The target is the Thil AANH domain-containing protein, and a designed minibinder is modelled against it.

Target sequence: MAEKAVYLISGGMDSPVAAYLGVMKGWSPLYVYFDNRPFASEKELGKAVALAGRVTELTGVPGEVVVVPHGRDLDLIVGRCRRKLSCLLCKRMMYRKAEAIAGAHGCRAIVTGEIVGEQASQTMHNLVLNTAVVRMPIVRPLLGMNKIEVEAIAKSIGTYGISAIKTEGCAAAAVKARTLAKRGEIEREEGLLPVGDLVESGIRGARSIRLP

Starting binder sequence, the first template: SKEEIKKKLKVIIDFFEKNIGPILNKEDRKIFDKKFKKLKRFFFNEDVSPEMAIVLIWQLISILIFLAISYDGKFADKLFKLHKKLSDKLDKE

Predicted complex (target, then binder):
Amino acid sequence: MAEKAVYLISGGMDSPVAAYLGVMKGWSPLYVYFDNRPFASEKELGKAVALAGRVTELTGVPGEVVVVPHGRDLDLIVGRCRRKLSCLLCKRMMYRKAEAIAGAHGCRAIVTGEIVGEQASQTMHNLVLNTAVVRMPIVRPLLGMNKIEVEAIAKSIGTYGISAIKTEGCAAAAVKARTLAKRGEIEREEGLLPVGDLVESGIRGARSIRLP
Amino acid sequence: SKEEIKKKLKVIIDFFEKNIGPILNKEDRKIFDKKFKKLKRFFFNEDVSPEMAIVLIWQLISILIFLAISYDGKFADKLFKLHKKLSDKLDKE
């Protein structure tokens, strides 16, 4: 039986590989891209759309990209919250928005391109914090793989070259976020943010791009 | 408690070995074993809080949901129900 899922898609190497694996497993895609301008360039959207299009071409399974406003989230996080937590706070907002979109579109899961490497304690801890903000299953096709394995798949399916196109990264990203975040700490920082309003405004401002 | 969490993990492992493992093809079994090994290593090598342990079990069920979709819809539905039950418990924590 085929099921529908929200796929978090970016211009990076990992998310398109995860998307390919998920769609090949029978999970019909609704791709979601978080538009975090001006913190990231508009060129990043073009990459994400091209990567989702490549997955559509490879699998023959139609999909669309829902572009969700996320720049206001980052603006408030940078302006109000501790910088070392910005990536974690950002991702938690993305997960909340992804769940809302999934519910509105009959999706039963969220698919992400997250990897857990040799330094798994910090990454796994942050994964737990992120997973806890939603009630929907989060499917991680790349969990347990290393970067070499993911890169090999990306090259094999032809997404590597598209992902390798240089763009500016997110200006709000913490440089070497090495400190483990405690649940109480992250929740206190989220108390500084209008979380519900950010989710609602992101959903209200979302738009779709059809894939070829 | 830590002992209670270990008992719940054993129940899920036993459920897998009895019901899921026999029906997985070779490739899906490799996928499960690789992901399970990563989660197991984290669970037993770190000082894991009860909340963290529930979410790790939750992630294990999500891996099973991912694999089950190509086999049996009733099986996938049971896994979705179990995931929801654990999600409800996490909200109470």

Every structure and every effect on binding described here is computed, taken from a structure prediction model's scoring of the interface, and none has been measured.

## Candidate 1: L39E/F80Y

Both mutations add polarity to nonpolar binder side chains. L39, in helix 2, packs against the target's M124. F80, in helix 4, lies against the target's W27, R108 and P137. L39E introduces a negative charge, while F80Y keeps the aromatic ring and adds a hydroxyl.

The pair is computed to be strongly unfavorable, and the template stays as it is. The model settles on no reliable placement for this variant, so its new contacts cannot be read. A likely reason is that a charge at position 39 is poorly matched to the nonpolar side chain of M124, though the pair is not separated.

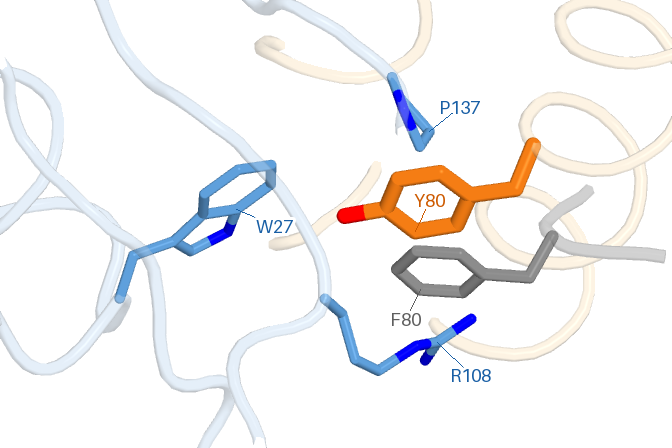
F80Y with the target's W27, R108 and P137; the old side chain is gray, the new one orange and the target's residues blue. Each close-up shows one of several predicted models, with close polar atoms joined by dashes; the text follows the consensus of the predictions, so the two can differ.

## Candidate 2: F66L/H83F

F66 sits in helix 3 of the binder and packs on the target's K25, V139 and P141. H83, in helix 4, rests on the target's P137. F66L swaps an aromatic ring for a smaller aliphatic side chain, and H83F replaces a polar ring with a nonpolar one.

Predicted affinity is far lower, so the template is kept. Again there is no dependable pose from which to read contacts. Leucine may fill the space beside V139 and P141 less well than phenylalanine's ring does, but H83F could equally be responsible.

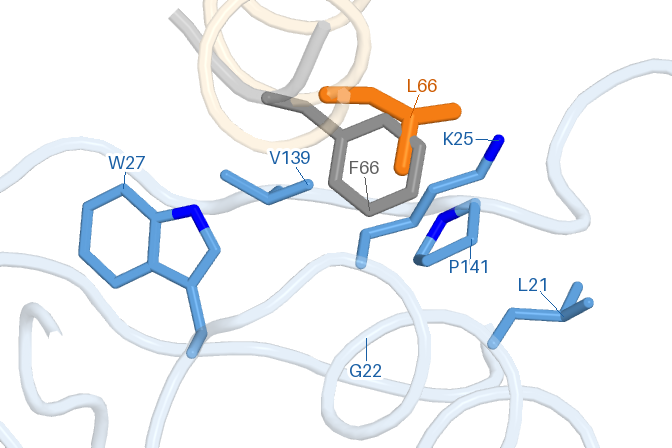
F66L with the target's L21, G22, K25, W27, V139 and P141.

## Candidate 3: F42P/E46P/F66Y/D91G

In helix 2, F42 packs on the target's S121 and M124; in the loop that follows, E46 touches S121. F66 holds its place against K25, V139 and P141. Near the binder's C-terminus, D91 packs on the target's R135 and forms a salt bridge with it. Two of these residues become proline, F66 gains a hydroxyl, and D91 loses its side chain.

The predicted effect is negative, though less severe than for the two candidates before it, and the template does not change. P42 and P46 hold no steady contact with the target. Y66 keeps all of F66's contacts and adds L21, while G91 only grazes L129 and R183. Elsewhere, I63 gains packing on L143 and I69 loses K25. Part of the cost plausibly comes from D91G, since glycine has no charge to pair with R135.

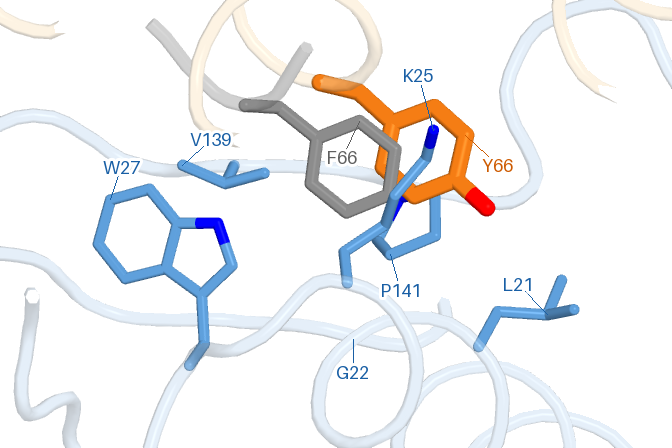
F66Y with the target's L21, G22, K25, W27, V139 and P141.

## Candidate 4: E46S/I65W

E46 is the loop residue that packs on the target's S121. I65, in helix 3, packs on the target's W27 and P137. E46S shortens the first side chain and removes its charge; I65W greatly enlarges the second.

The combination is predicted to be very harmful, and the template carries on unaltered. S46 loses its steady contact, yet W65 keeps W27 and P137 and also reaches R108 and A109. Meanwhile F42 trades S121 for H125, and I69 no longer packs on K25. The added contacts do not explain so large a loss. Tryptophan's bulk may crowd the site, but that is only a guess.

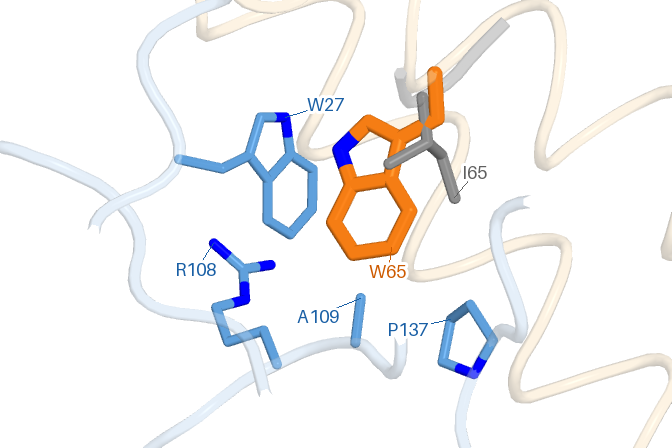
I65W with the target's W27, R108, A109 and P137.

## Candidate 5: Q59L/F66I

Q59, in helix 3, uses its side chain to hydrogen-bond to the backbone of the target's I138 and to R140, and it packs on L143. F66 is the aromatic residue over K25, V139 and P141. Q59L keeps a similar size without the polar group, and F66I replaces the ring with a branched aliphatic side chain.

Predicted binding is much weaker, leaving the template in place. The variant has no pose firm enough to interpret. Leucine's side chain cannot form hydrogen bonds, so the loss of Q59's polar contacts is a reasonable suspect, alongside the change at F66.

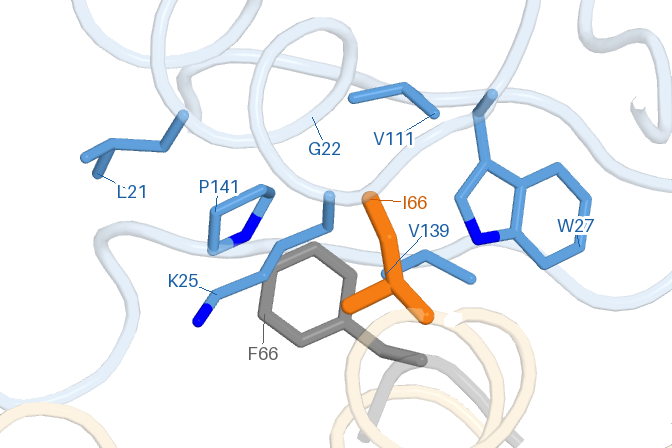
F66I with the target's L21, G22, K25, W27, V111, V139 and P141.

## Candidate 6: F42Y/Q59K/F66I/S87A

F42 packs on the target's S121 and M124, Q59 makes its hydrogen bonds to I138 and R140, and F66 covers K25, V139 and P141. S87, in helix 4, packs on the target's R135. This time Q59 becomes a lysine, F66 again becomes isoleucine, F42 gains a hydroxyl, and S87 loses one.

The predicted effect is strongly negative, and the template remains. No trustworthy arrangement emerges for the variant. Q59K would bring a positive charge close to the target's R140, which is also positive, and that may contribute; the four mutations cannot be told apart.

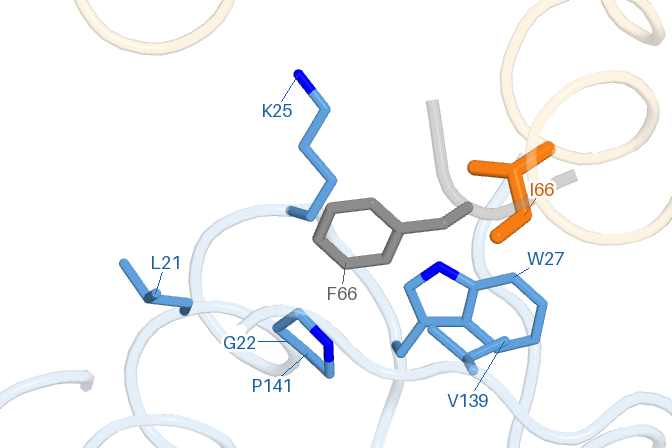
F66I with the target's L21, G22, K25, W27, V139 and P141, the variant laid onto the template's pose.

## Candidate 7: S87A/E93Q

S87A appears again, now with only one partner. S87 packs on the target's R135, while E93, at the binder's C-terminal end, has no steady contact with the target. One mutation removes a hydroxyl and the other a negative charge.

This pair is computed to be favorable, and it becomes the new template. A87 still packs on R135, and Q93 still makes no steady contact. The listed contacts therefore do not explain the gain, nor do they show which mutation supplies it.

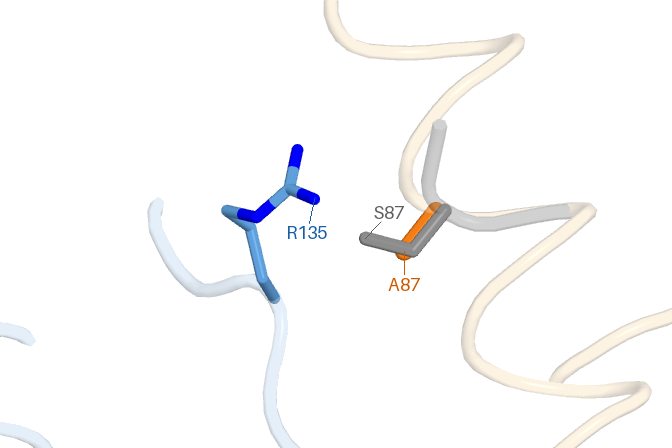
S87A with the target's R135.

## Candidate 8: D28E/K35F/E46W/I65K

All four mutations are made on the template carrying A87 and Q93. D28, in helix 2, has a salt bridge with the target's K25. K35, in the same helix, hydrogen-bonds through its side chain to the backbone of R140, P141 and L143 and packs on L143. E46 touches S121, and I65 packs on W27 and P137. The mutations lengthen D28, make K35 and E46 aromatic, and give I65 a positive charge.

Together they are predicted to be severely harmful, so the template is retained. The interface is not modelled with enough confidence to list new contacts. One likely cost is K35F, because phenylalanine's side chain cannot replace lysine's hydrogen bonds.

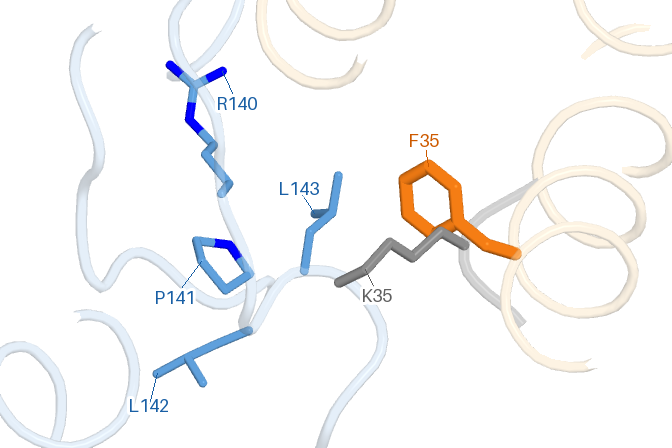
K35F with the target's R140, P141, L142 and L143, the variant laid onto the template's pose.

## Candidate 9: M52T/W58D/I65F/S70E

All four positions lie in helix 3. M52 packs on the target's H125 and V128, W58 on T131 and R135, and I65 on W27 and P137; S70 only brushes K25. The mutations shrink M52, turn W58 into a small acid, make I65 aromatic and give S70 a negative charge.

Predicted affinity is lower, and the template is unchanged. T52 just grazes V128. D58 forms a salt bridge with R140, F65 keeps W27 but not P137, and E70 finds no steady contact. S62 gains a hydrogen bond to the backbone of R140, but K38 loses V116, F42 loses S121 and L56 loses V128. The new salt bridge probably does not make up for the nonpolar surface lost with M52 and W58.

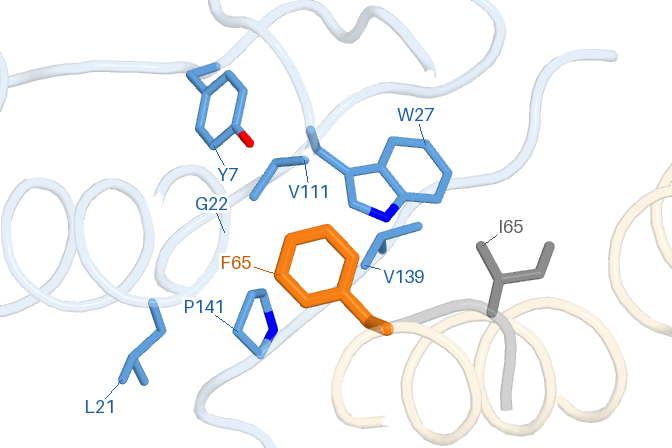
I65F with the target's Y7, L21, G22, W27, V111, V139 and P141, the old binder laid onto the new pose.

## Candidate 10: F42Y/S62A/F66M/S70F

F42 packs on S121 and M124. In helix 3, S62 lightly touches P137, I138 and V139, F66 packs on K25, W27, V139 and P141, and S70 brushes K25. Here F42 gains a hydroxyl, S62 loses one, F66 becomes a flexible nonpolar chain, and S70 becomes a large aromatic.

The set is computed to be highly unfavorable, and the template holds. Y42 keeps its packing and adds H125, including a hydrogen bond to it. A62 touches the target as lightly as S62 did, F70 packs on K25, and H83 gains a hydrogen bond to the backbone of R135. M66, however, retains only V139 and P141. Losing the aromatic ring at position 66 may matter most, but the contacts alone hardly account for the size of the drop.

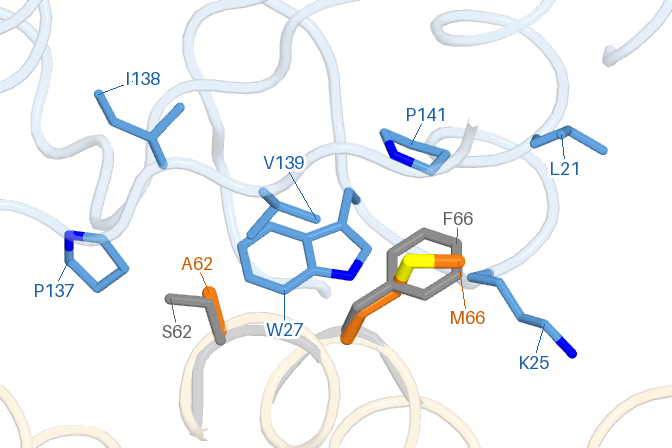
F66M and S62A with the target's L21, K25, W27, P137, I138, V139 and P141.

## Candidate 11: E51L/L56I

E51, at the start of helix 3, barely meets the target's R183 in the template. L56, further along, packs on M124 and V128. E51L exchanges a charge for a nonpolar side chain, and L56I changes only the branching.

The pair is predicted to be harmless, with binding essentially level, and the template is not replaced. L51 packs on R183, I56 loses its steady contact, and L39 gains packing on L143. These gains and losses may simply offset one another.

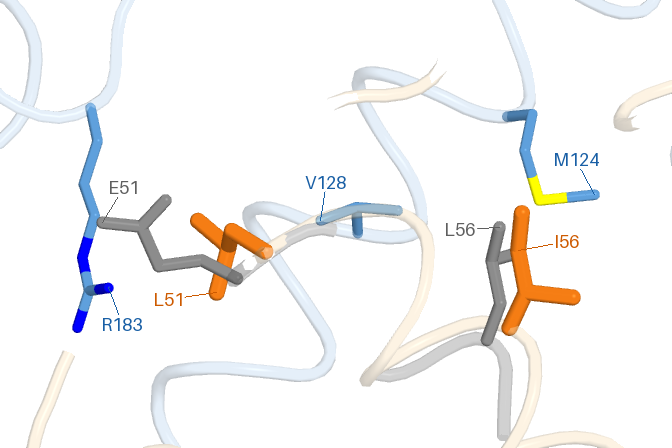
E51L and L56I with the target's M124, V128 and R183.

## Candidate 12: K34R/E46N

K34, in helix 2, packs on the target's G144 and forms a salt bridge with E149. E46 packs on S121. K34R keeps the positive charge; E46N removes a negative one.

The predicted effect is close to neutral, so the template stands. R34 preserves both of K34's contacts and adds a side-chain hydrogen bond to the backbone of G144, while N46 scarcely touches S121. Keeping the charge opposite E149 probably helps explain why the exchange is tolerated.

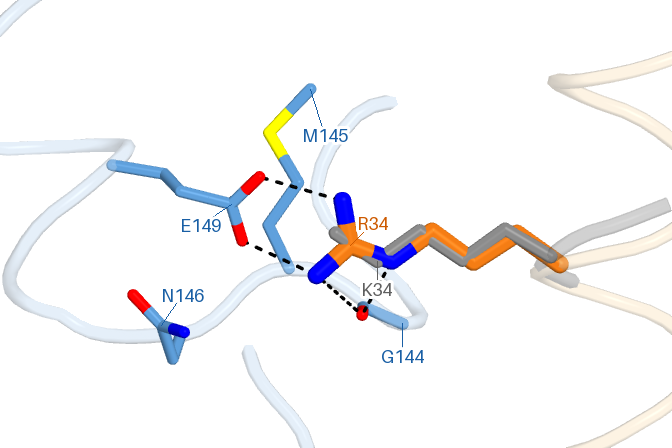
K34R with the target's G144, M145, N146 and E149.

## Candidate 13: K35R/S62A/D77Q/H83E

K35 hydrogen-bonds to the backbone of R140, P141 and L143 and packs on L143; S62 lightly touches P137, I138 and V139. In helix 4, D77 has a salt bridge with the target's R108, and H83 packs on M136 and P137. K35R keeps its charge, S62A removes a hydroxyl, D77Q removes a charge and H83E adds one.

Predicted binding is far weaker, and the template persists. The model offers no confident view of the new contacts. D77Q may be costly because neutral glutamine cannot form the salt bridge with R108, though any of the others could share the blame.

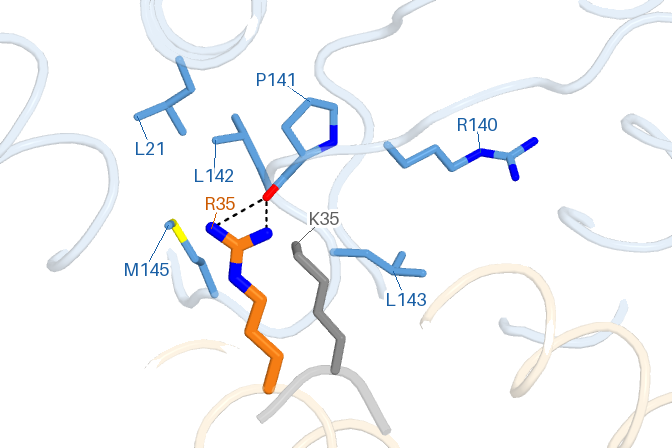
K35R with the target's L21, R140, P141, L142, L143 and M145.

## Candidate 14: E51D/I69T/F80E/A87K

E51 barely touches R183, I69 in helix 3 packs on the target's E3, K25 and W27, F80 covers W27, R108 and P137, and A87 packs on R135. The mutations shorten E51, make I69 more polar, and place charges at 80 and 87.

The result is predicted to be very harmful, and the template survives intact. The variant's contacts cannot be assigned with confidence. A87K would set a positive charge near the positive R135, a plausible source of repulsion, but not one that can be isolated here.

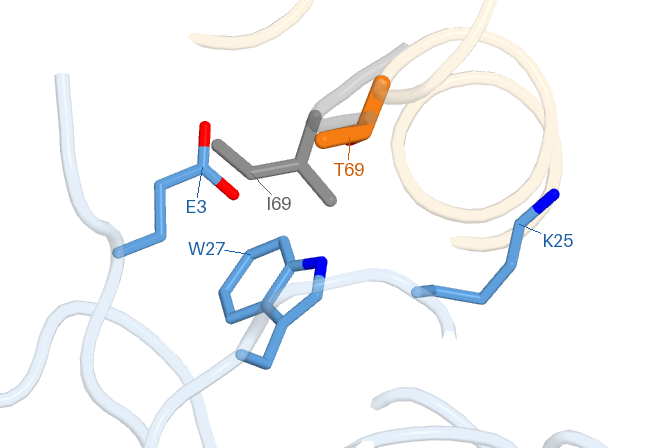
I69T with the target's E3, K25 and W27.

## Candidate 15: F80S/L90K

F80 packs on W27, R108 and P137, and L90, near the end of helix 4, packs on the target's A132. F80S leaves a small polar side chain, and L90K puts a long charged one in place of a nonpolar one.

Predicted affinity falls sharply, and the template is kept. No reliable contacts can be given for either new residue. Serine is too small to cover the surface that phenylalanine covers, which probably accounts for some of the loss.

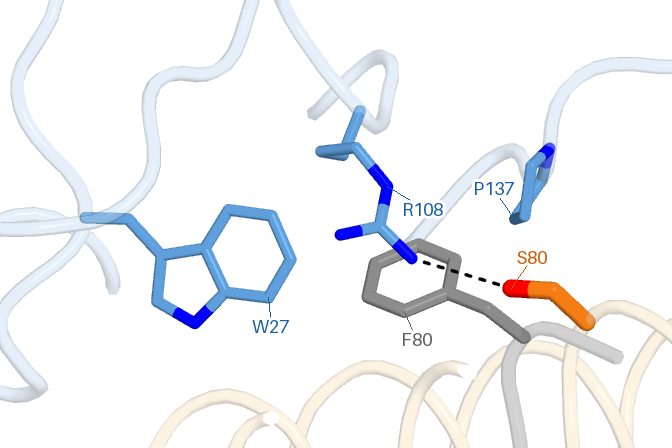
F80S with the target's W27, R108 and P137.

## Candidate 16: K34R/S62A/S70E/D88P

K34 packs on G144 and pairs with E149, S62 lightly touches P137, I138 and V139, and S70 brushes K25. D88, late in helix 4, forms a salt bridge with R135. Three of these mutations change side chains in helices 2 and 3, and the fourth puts a proline near the end of helix 4.

The combination is predicted to be helpful, and it replaces the template. R34 keeps the salt bridge with E149 and hydrogen-bonds to the backbone of G144. A62 packs on V139, and E70 now packs on K25 and forms a salt bridge with it. P88 has no steady contact, W58 loses T131, and K84 no longer sits near the like-charged R135. The new pairing of opposite charges between E70 and K25 is a likely contributor, but the four mutations are not separated.

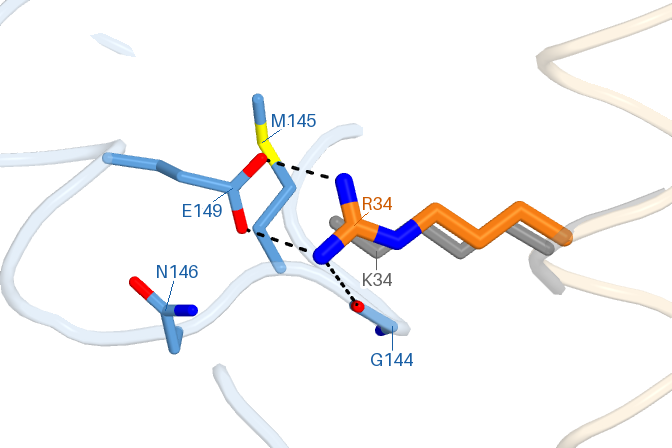
K34R with the target's G144, M145, N146 and E149.

## The best design

Candidate 16 is the best design overall. It carries S87A/E93Q together with K34R/S62A/S70E/D88P, and its predicted binding is far stronger than that of the starting design.

Final binder sequence: SKEEIKKKLKVIIDFFEKNIGPILNKEDRKIFDRKFKKLKRFFFNEDVSPEMAIVLIWQLIAILIFLAIEYDGKFADKLFKLHKKLAPKLDKQ

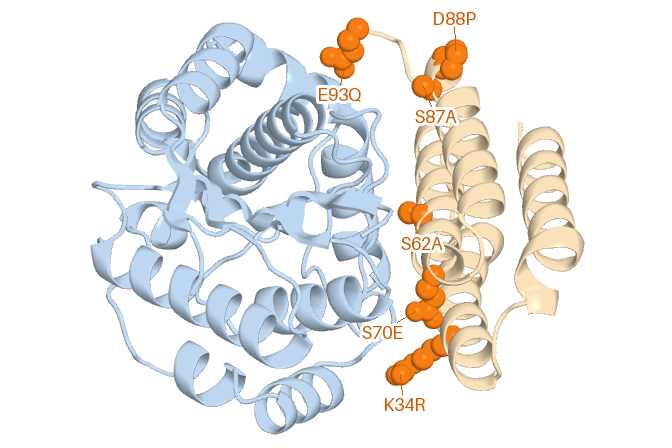
The whole final complex, with the target pale blue, the binder pale orange and the side chains that differ from the start shown as orange spheres.

## What this target wants from a binder

The predictions favor a nonpolar core in helices 3 and 4, set against the target's W27, P137, V139 and P141. Position 80 seems to need phenylalanine: tyrosine, glutamate and serine each appear only in strongly unfavorable candidates. Phenylalanine also looks best at 66, where leucine, isoleucine, methionine and tyrosine all come with losses, tyrosine's being the mildest. Isoleucine suits 65 better than tryptophan, lysine or phenylalanine in the sets tried. Since every candidate combines mutations, these remain strong hints rather than isolated effects.

Around this core, the predictions favor polar side chains that meet exposed backbone and charge. Q59 and K35 hydrogen-bond to the loop from I138 to L143, and no replacement tried at either position appears in a successful candidate. A positive residue at 34 suits E149, with lysine and arginine both acceptable. Acids suit K25 from positions 28 and 70, and R108 from position 77. E70 helps only in the company where it actually reaches K25, and S62A likewise appears in both losing and winning sets.

What to avoid is polarity or charge where the binder meets nonpolar surface, as at 39, 80 and 90, and positive charge at 87, beside R135. Contact lists also need caution: W65 gains contacts in a candidate that fares far worse, while D88P gives up a salt bridge in one that fares better.